# Shaping a minibinder against a flavin reductase

Our target is a flavin reductase from Bacillota, or possibly one domain of it.

Target sequence: MNILVLNGSPRPNGNTAAMVEAFANGAGQSGHRVVIVNVCQKKIAGCLGCEYCHNEGKGTCIQKDDMQDIYPHLEEADMIVLASPVYYHSFTGQLQCAINRIYALDKPKHLKKAALILSSGSDHVYSGAIYEYQNSFLNYLKLEDMGIFTAYGKQNKSDEKLKELRMFGESLKEVYPAI

The site centers on a target strand running from R33 to N38. Around it lie a helix carrying A24, N25, G28 and Q29, and a patch that includes K42, D69 and H73.

We start with this 65-residue minibinder: QVKKLRELVPKDSTITDKQLEKVEKFLKDDYPKLSADEIKSIRKSGDNVVIDRKDGIIINIRIKN

Predicted complex (target, then binder):
Amino acid sequence: MNILVLNGSPRPNGNTAAMVEAFANGAGQSGHRVVIVNVCQKKIAGCLGCEYCHNEGKGTCIQKDDMQDIYPHLEEADMIVLASPVYYHSFTGQLQCAINRIYALDKPKHLKKAALILSSGSDHVYSGAIYEYQNSFLNYLKLEDMGIFTAYGKQNKSDEKLKELRMFGESLKEVYPAI
Amino acid sequence: QVKKLRELVPKDSTITDKQLEKVEKFLKDDYPKLSADEIKSIRKSGDNVVIDRKDGIIINIRIKN
């Protein structure tokens, strides 16, 4: 599979990044191609609500910012992974902008599967991010839920949690040839 | 060619020159506009190669000897 991870964490060596790396190593080991986009290193504005992409733009957003680097990967992806620390019970603002801009593609043409990776300080803060994931990606985009993975407090960067994420990546079906 | 990519590899990496040749071919085929100056590092992680780009994109793929 072609797997696209949108990592909303602003911290390149933080808790979310560690889980994403563990997942990507496992999925890569099973022959999947994993592309990780660190969204906070990109300049991506929110959607303008202009409908240009669905009218004159014919599937192309009018905004020529760094979201243009992501669209090719969205079009190739069989699976999307949303990864974020929990900020105010939801995704980071930077990830939210990238999510909103997916609208230009309607439904990415090969996309069939999704997963969610969340990190936090406290337990019981995930319901907002999970609600958006379930409704926007699973229900609206008609994606198969491959799993929801969370880590809070001392679970973050623990060997047990990183092994869980690696094993999840390894368990994914549809092996691609090595390069 | 491979010598230029070797400069992007950490000194403690086990990646071979033959594997770096495969990485070079992969980049030429799939990322033809990507220059070595746009790559931060190329490292091995088990059987995987991790290409960390300066623009915040990381590519993780399996590579064989």
């Amino acid at each position: 599979m072609n797997i696209l991870v949108l990592n909303g964490s602003p911290r390149p060596n933080g808790n979310t990044a560690a889980m994403v790396e563990a997942f990507a190593n496992g999925a890569g080991q099973s022959g999947h191609r994993v592309v990780i986009v660190n969204v906070c290193q990109k300049k991506i504005a929110g959607c303008l609500g202009c409908e240009y992409c669905h009218n004159e733009g014919k599937g192309t957003c009018i905004q020529k910012d760094d979201m243009q680097d992501i669209y090719p990967h969205l079009e190739e992806a069989d699976m999307i992974v949303l990864a974020s620390p929990v900020y105010y019970h939801s995704f980071t603002g930077q990830l939210q902008c990238a999510i909103n801009r997916i609208y230009a593609l309607d439904k990415p043409k090969h996309l069939k599967k999704a997963a969610l990776i969340l990190s936090s300080g406290s337990d019981h803060v995930y319901s907002g991010a999970i609600y958006e994931y379930q409704n926007s990606f699973l229900n609206y985009l008609k994606l198969e839920d491959m799993g929801i993975f969370t880590a809070y407090g001392k679970q973050n960067k623990s060997d047990e949690k990183l092994k869980e994420l690696r094993m999840f990546g390894e368990s994914l079906k549809e092996v691609y040839p090595a390069i | 060619q491979v010598k230029k990519l070797r400069e992007l590899v950490p000194k403690d990496s086990t990646i071979t020159d033959k594997q770096l040749e495969k990485v070079e071919k992969f980049l030429k085929d799939d990322y033809p506009k990507l220059s070595a100056d746009e790559i931060k590092s190329i490292r091995k992680s088990g059987d995987n190669v991790v290409i960390d780009r300066k623009d915040g994109i990381i590519i993780n793929i399996r590579i064989k000897n």

Every structure and outcome here comes from computation, with nothing measured at the bench. In each round, a script changes the best design so far, which we call the baseline.

## Round 1: I58V

We begin on the binder's third strand, where I58 makes a backbone hydrogen bond with target I36 and rests against it. For I58V, the predicted binding call is essentially unchanged, so the baseline stays.

Valine keeps both interactions, and binder G56 gains a hydrogen bond to target N38. The extra carbon of isoleucine appears dispensable.

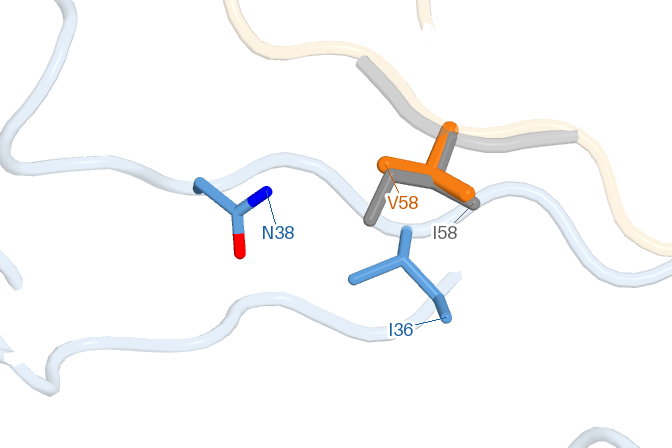
I58V beside target I36 and N38, with the old side chain gray, the new one orange and target residues blue. Here and below, any dashes link polar atoms that lie close in one sampled model; a bond that most other predictions lack is treated as absent in the text.

## Round 2: N48L+V50Y+G56L

Binder N48 hydrogen-bonds to the backbone of target N25 and Q29 and lies against G28. V50 has no consistent contact, while G56 pairs with the backbone of target N38. Looking at N48L+V50Y+G56L, the predicted verdict is strongly unfavorable.

The variant has no reliable placement on the target. Leucine may crowd a strand position suited to glycine, or tyrosine may disturb the fold, but we cannot separate the three changes.

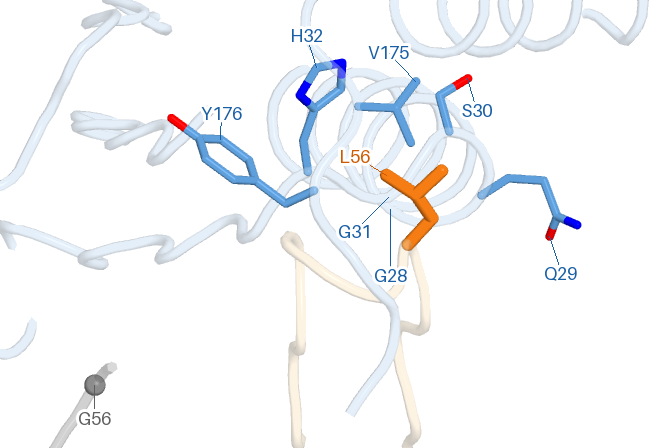
G56L with the variant laid onto the earlier pose, showing target G28 through H32, V175 and Y176.

## Round 3: I58M

Consider I58M, at the isoleucine that sits against target I36. Predicted affinity is neither appreciably raised nor lowered, and we keep the baseline.

Methionine preserves the backbone bond but loses the packing against I36. Binder G56 gains a bond to target N38, while binder N48 loses its bond to Q29. A flexible nonpolar side chain seems acceptable here, even without close packing.

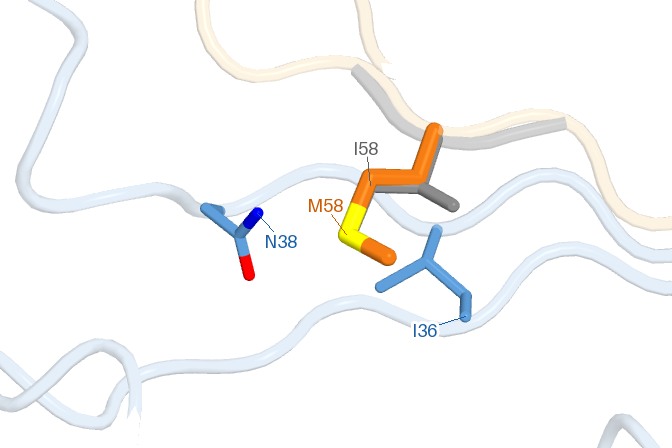
I58M with target I36 and N38.

## Round 4: F26D+D47A+I63V

Binder F26 and I63 both lean on I179, the target's last residue, and binder D47 touches and hydrogen-bonds to target Q29. The computed flag on F26D+D47A+I63V is a large affinity loss.

No dependable pose emerges. Putting a charge in place of an aromatic ring could spoil a hydrophobic contact or the binder's own core, though the other changes may contribute.

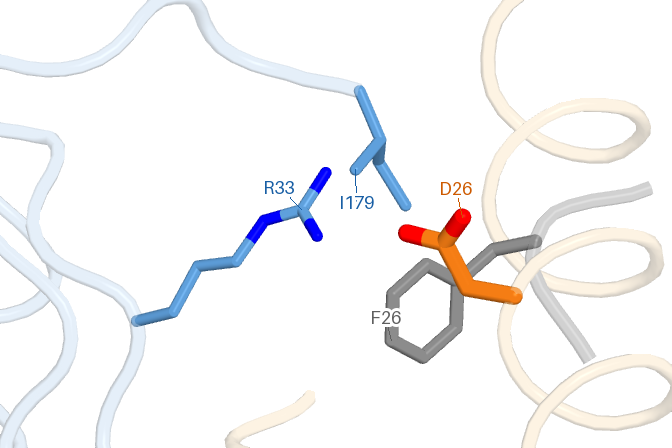
F26D with the variant laid onto the earlier pose, showing target R33 and I179.

## Round 5: D47Y+D55K+N60S

Besides D47 and its bond to target Q29, this round involves two more binder residues. D55 forms a salt bridge and a backbone hydrogen bond with target K42, while sitting near the like-charged D69. N60 touches target A24, hydrogen-bonds to N25 and pairs with the backbone of V34. For D47Y+D55K+N60S, predicted binding is greatly weakened.

The complex cannot be modelled with confidence. Lysine facing K42 would turn attraction into repulsion, which is one plausible cause among several.

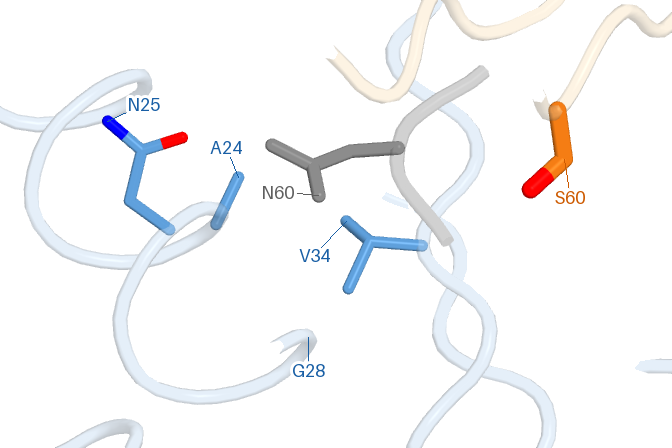
N60S with the variant laid onto the earlier pose, showing target A24, N25, G28 and V34.

## Round 6: N48S

Now we change only binder N48, which bonds to the target helix at N25 and Q29. Looking at N48S, the predicted verdict is neutral, and the baseline stands.

Serine merely grazes target G28 and Q29. Binder N60 also lets go of target A24 and N25, and binder R62 loses its bond to Q29. With so little consequence, these polar contacts probably contribute little net stability.

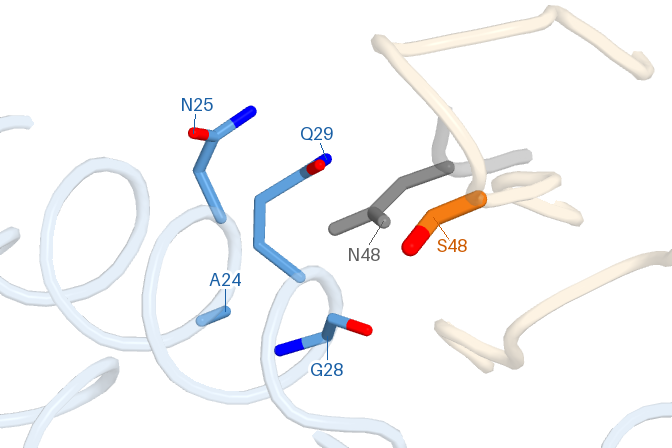
N48S with target A24, N25, G28 and Q29.

## Round 7: K22R

Consider K22R, on the binder's second helix, where lysine only brushes target I179. Expected affinity stays about level, so we do not adopt it.

Arginine keeps the charge and makes fuller contact with I179. That contact with the end of the target chain apparently adds little.

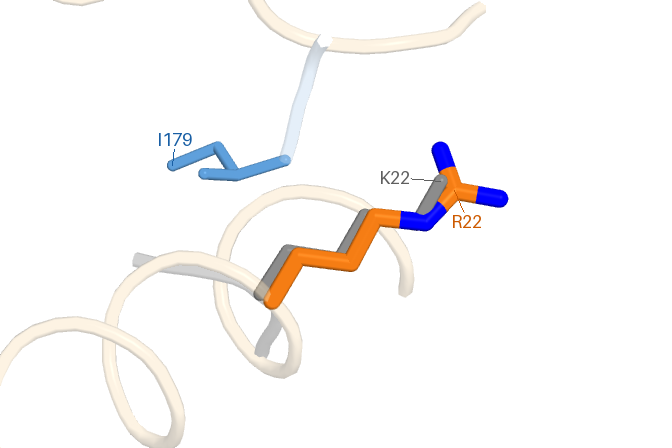
K22R with target I179.

## Round 8: T14V+S45V+I58V

Binder T14 lies in a loop without steady target contact, S45 hydrogen-bonds to target N25, and I58 sits against I36. The computed flag on T14V+S45V+I58V is an affinity gain, and this becomes our baseline.

V14 still makes no steady contact, V45 just skims N25, and V58 keeps its hold on I36. Binder G56 again adds a bond to target N38. Since I58V alone was neutral, the gain probably involves the other changes or their combination. Valine favors strands and might steady position 45, but the contacts leave the cause open.

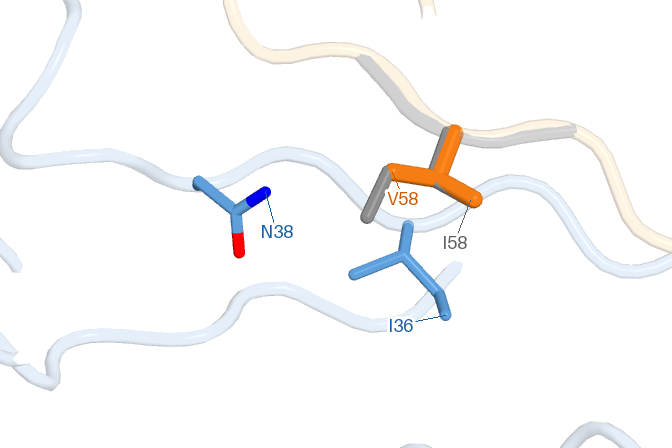
I58V with target I36 and N38.

## Round 9: Y31D+D55S+R62K

Binder Y31 rests on target H73, and D55 pairs with K42. Binder R62 touches target Q29, bonds to its backbone and also pairs with the backbone of I179. For Y31D+D55S+R62K, the predicted binding call is weakened.

D31 loses H73, and S55 keeps the backbone bond to K42 without the salt bridge. K62 retains I179 but trades Q29 for target G31 and A178. Binder N60 gains a bond to target A24, and binder I61 meets Y176. The lost aromatic and charged contacts may outweigh these additions, though no change is tested alone.

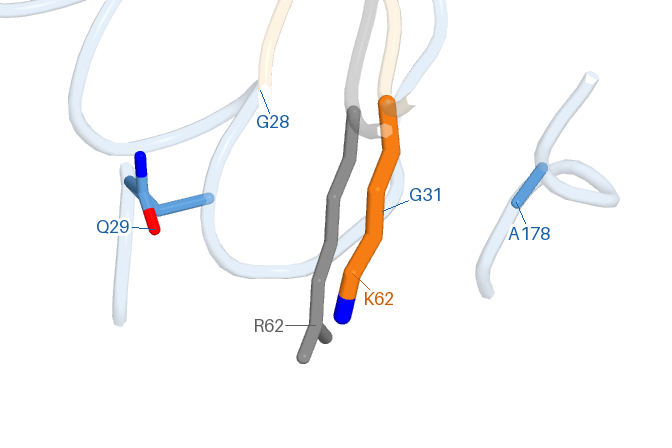
R62K with target G28, Q29, G31 and A178.

## Round 10: V58E

Position 58 of the binder now holds valine, paired with and touching target I36. Looking at V58E, the predicted verdict is unfavorable.

Glutamate keeps both interactions, but probably pays for holding a charge against a hydrophobic side chain. Elsewhere, the salt bridge from binder R43 to target E21 disappears.

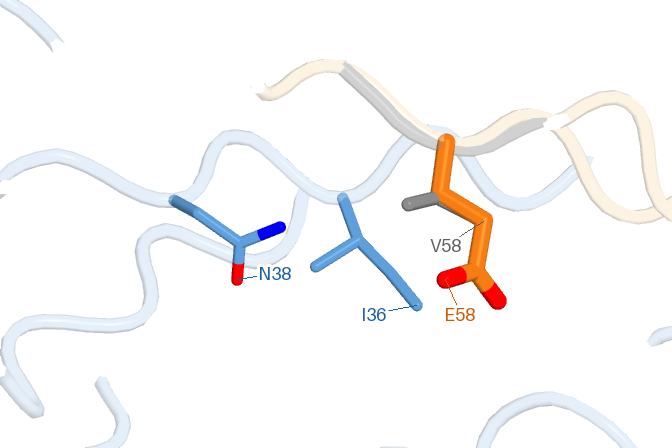
V58E with target I36 and N38.

## Round 11: D47Y+N48S+N60D

Consider D47Y+N48S+N60D. Binder D47 bonds to target Q29, N48 to the backbone of N25 and Q29, and N60 spans A24, N25 and V34. Predicted affinity is sharply lowered.

We get no trustworthy pose. N48S was tolerated in an earlier baseline, so suspicion falls on the bulky tyrosine, the new charge at 60, or the combination.

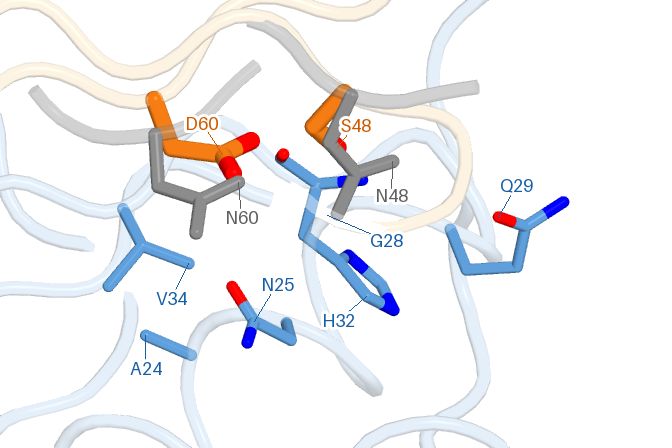
N60D and N48S with the variant laid onto the earlier pose, showing target A24, N25, G28, Q29, H32 and V34.

## Round 12: N48V

Binder N48 still lies over target G28, bonding to the helix backbone. The computed flag on N48V is an affinity gain, and we carry it forward as the baseline.

Valine nestles against G28 and Q29, and binder V45 gains a backbone hydrogen bond to target N25. Binder N60 shifts from A24 and N25 toward target V34, touching it and adding a bond to its backbone. The bridge from binder R43 to target E21 goes, so it seems dispensable.

Why valine? Glycine leaves an open patch on the target helix, which a compact nonpolar group plausibly covers better than asparagine or serine.

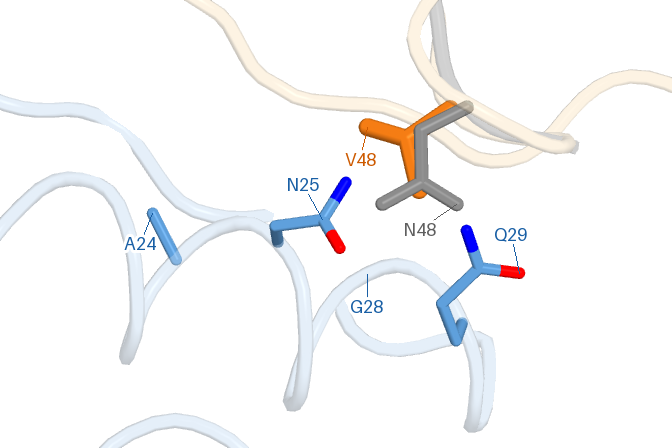
N48V with target A24, N25, G28 and Q29.

## Round 13: V58T

We return to binder V58, against target I36. For V58T, predicted binding is weakened relative to the baseline.

Threonine has nearly the same shape and keeps the same contacts, so those do not explain the loss. Polarity is the likelier reason: isoleucine, valine and methionine perform alike here, while glutamate and threonine both fall behind.

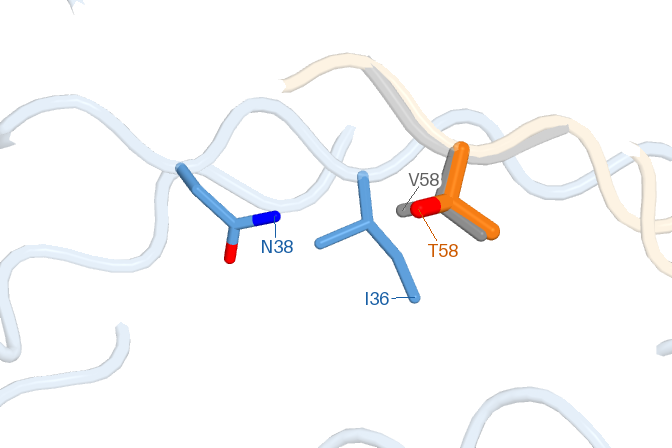
V58T with target I36 and N38.

## Round 14: D30N

Binder D30, on the second helix, forms a salt bridge with target R33. Looking at D30N, the predicted verdict is neutral, so aspartate stays.

Asparagine hydrogen-bonds to the same arginine. A polar partner appears sufficient, even without a charge.

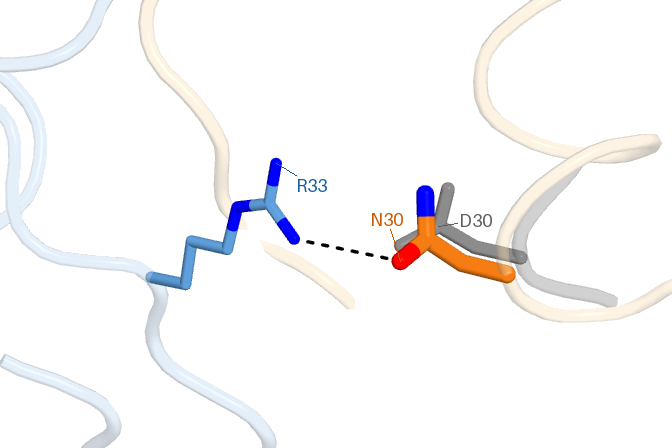
D30N with target R33.

## Round 15: N60D

Consider N60D. Binder N60 now touches target V34 and bonds to its backbone through both main chain and side chain. Predicted affinity is drastically lowered.

The variant has no credible pose. Aspartate lacks asparagine's side-chain hydrogen-bond donor, and would probably bury a charge beside a backbone carbonyl. This change may also account for round 11, although that baseline was different.

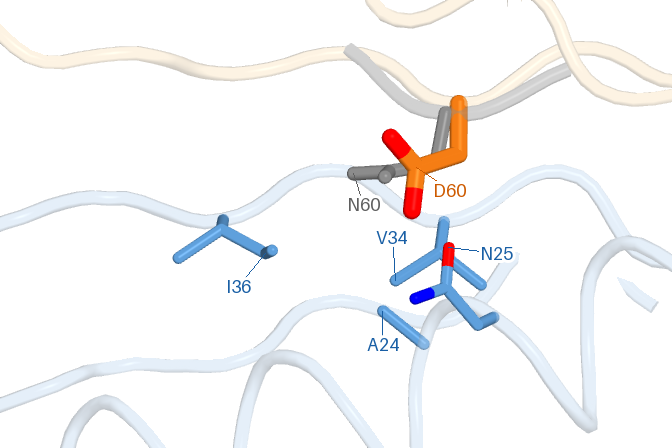
N60D with the variant laid onto the earlier pose, showing target A24, N25, V34 and I36.

## What this target wants

The best design comes from round 12 and carries T14V+S45V+N48V+I58V. Its interface is confidently modelled, and its predicted binding is far better than at the start.

Final sequence: QVKKLRELVPKDSVITDKQLEKVEKFLKDDYPKLSADEIKSIRKVGDVVVIDRKDGIVINIRIKN

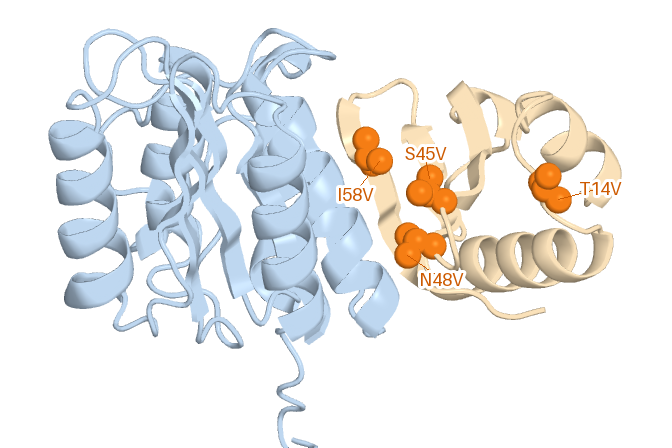
The final complex, with the target pale blue, the binder pale orange and side chains that differ from the start as orange spheres.

The predictions favor a binder strand whose positions 56, 58 and 60 pair with the backbone of target N38, I36 and V34. They favor a nonpolar side chain at 58, asparagine at 60, and a compact hydrophobe at 48 over target G28 and Q29. Valines at 14 and 45 and glycine at 56 belong to the best design, but their individual value is untested.

Around that core, binder position 30 accepts aspartate or asparagine opposite target R33. Binder Y31, D55 and R62, facing target H73, K42 and Q29, seem worth keeping, although they were only replaced in groups. Above all, the predictions argue against polar or charged side chains at 58 and aspartate at 60.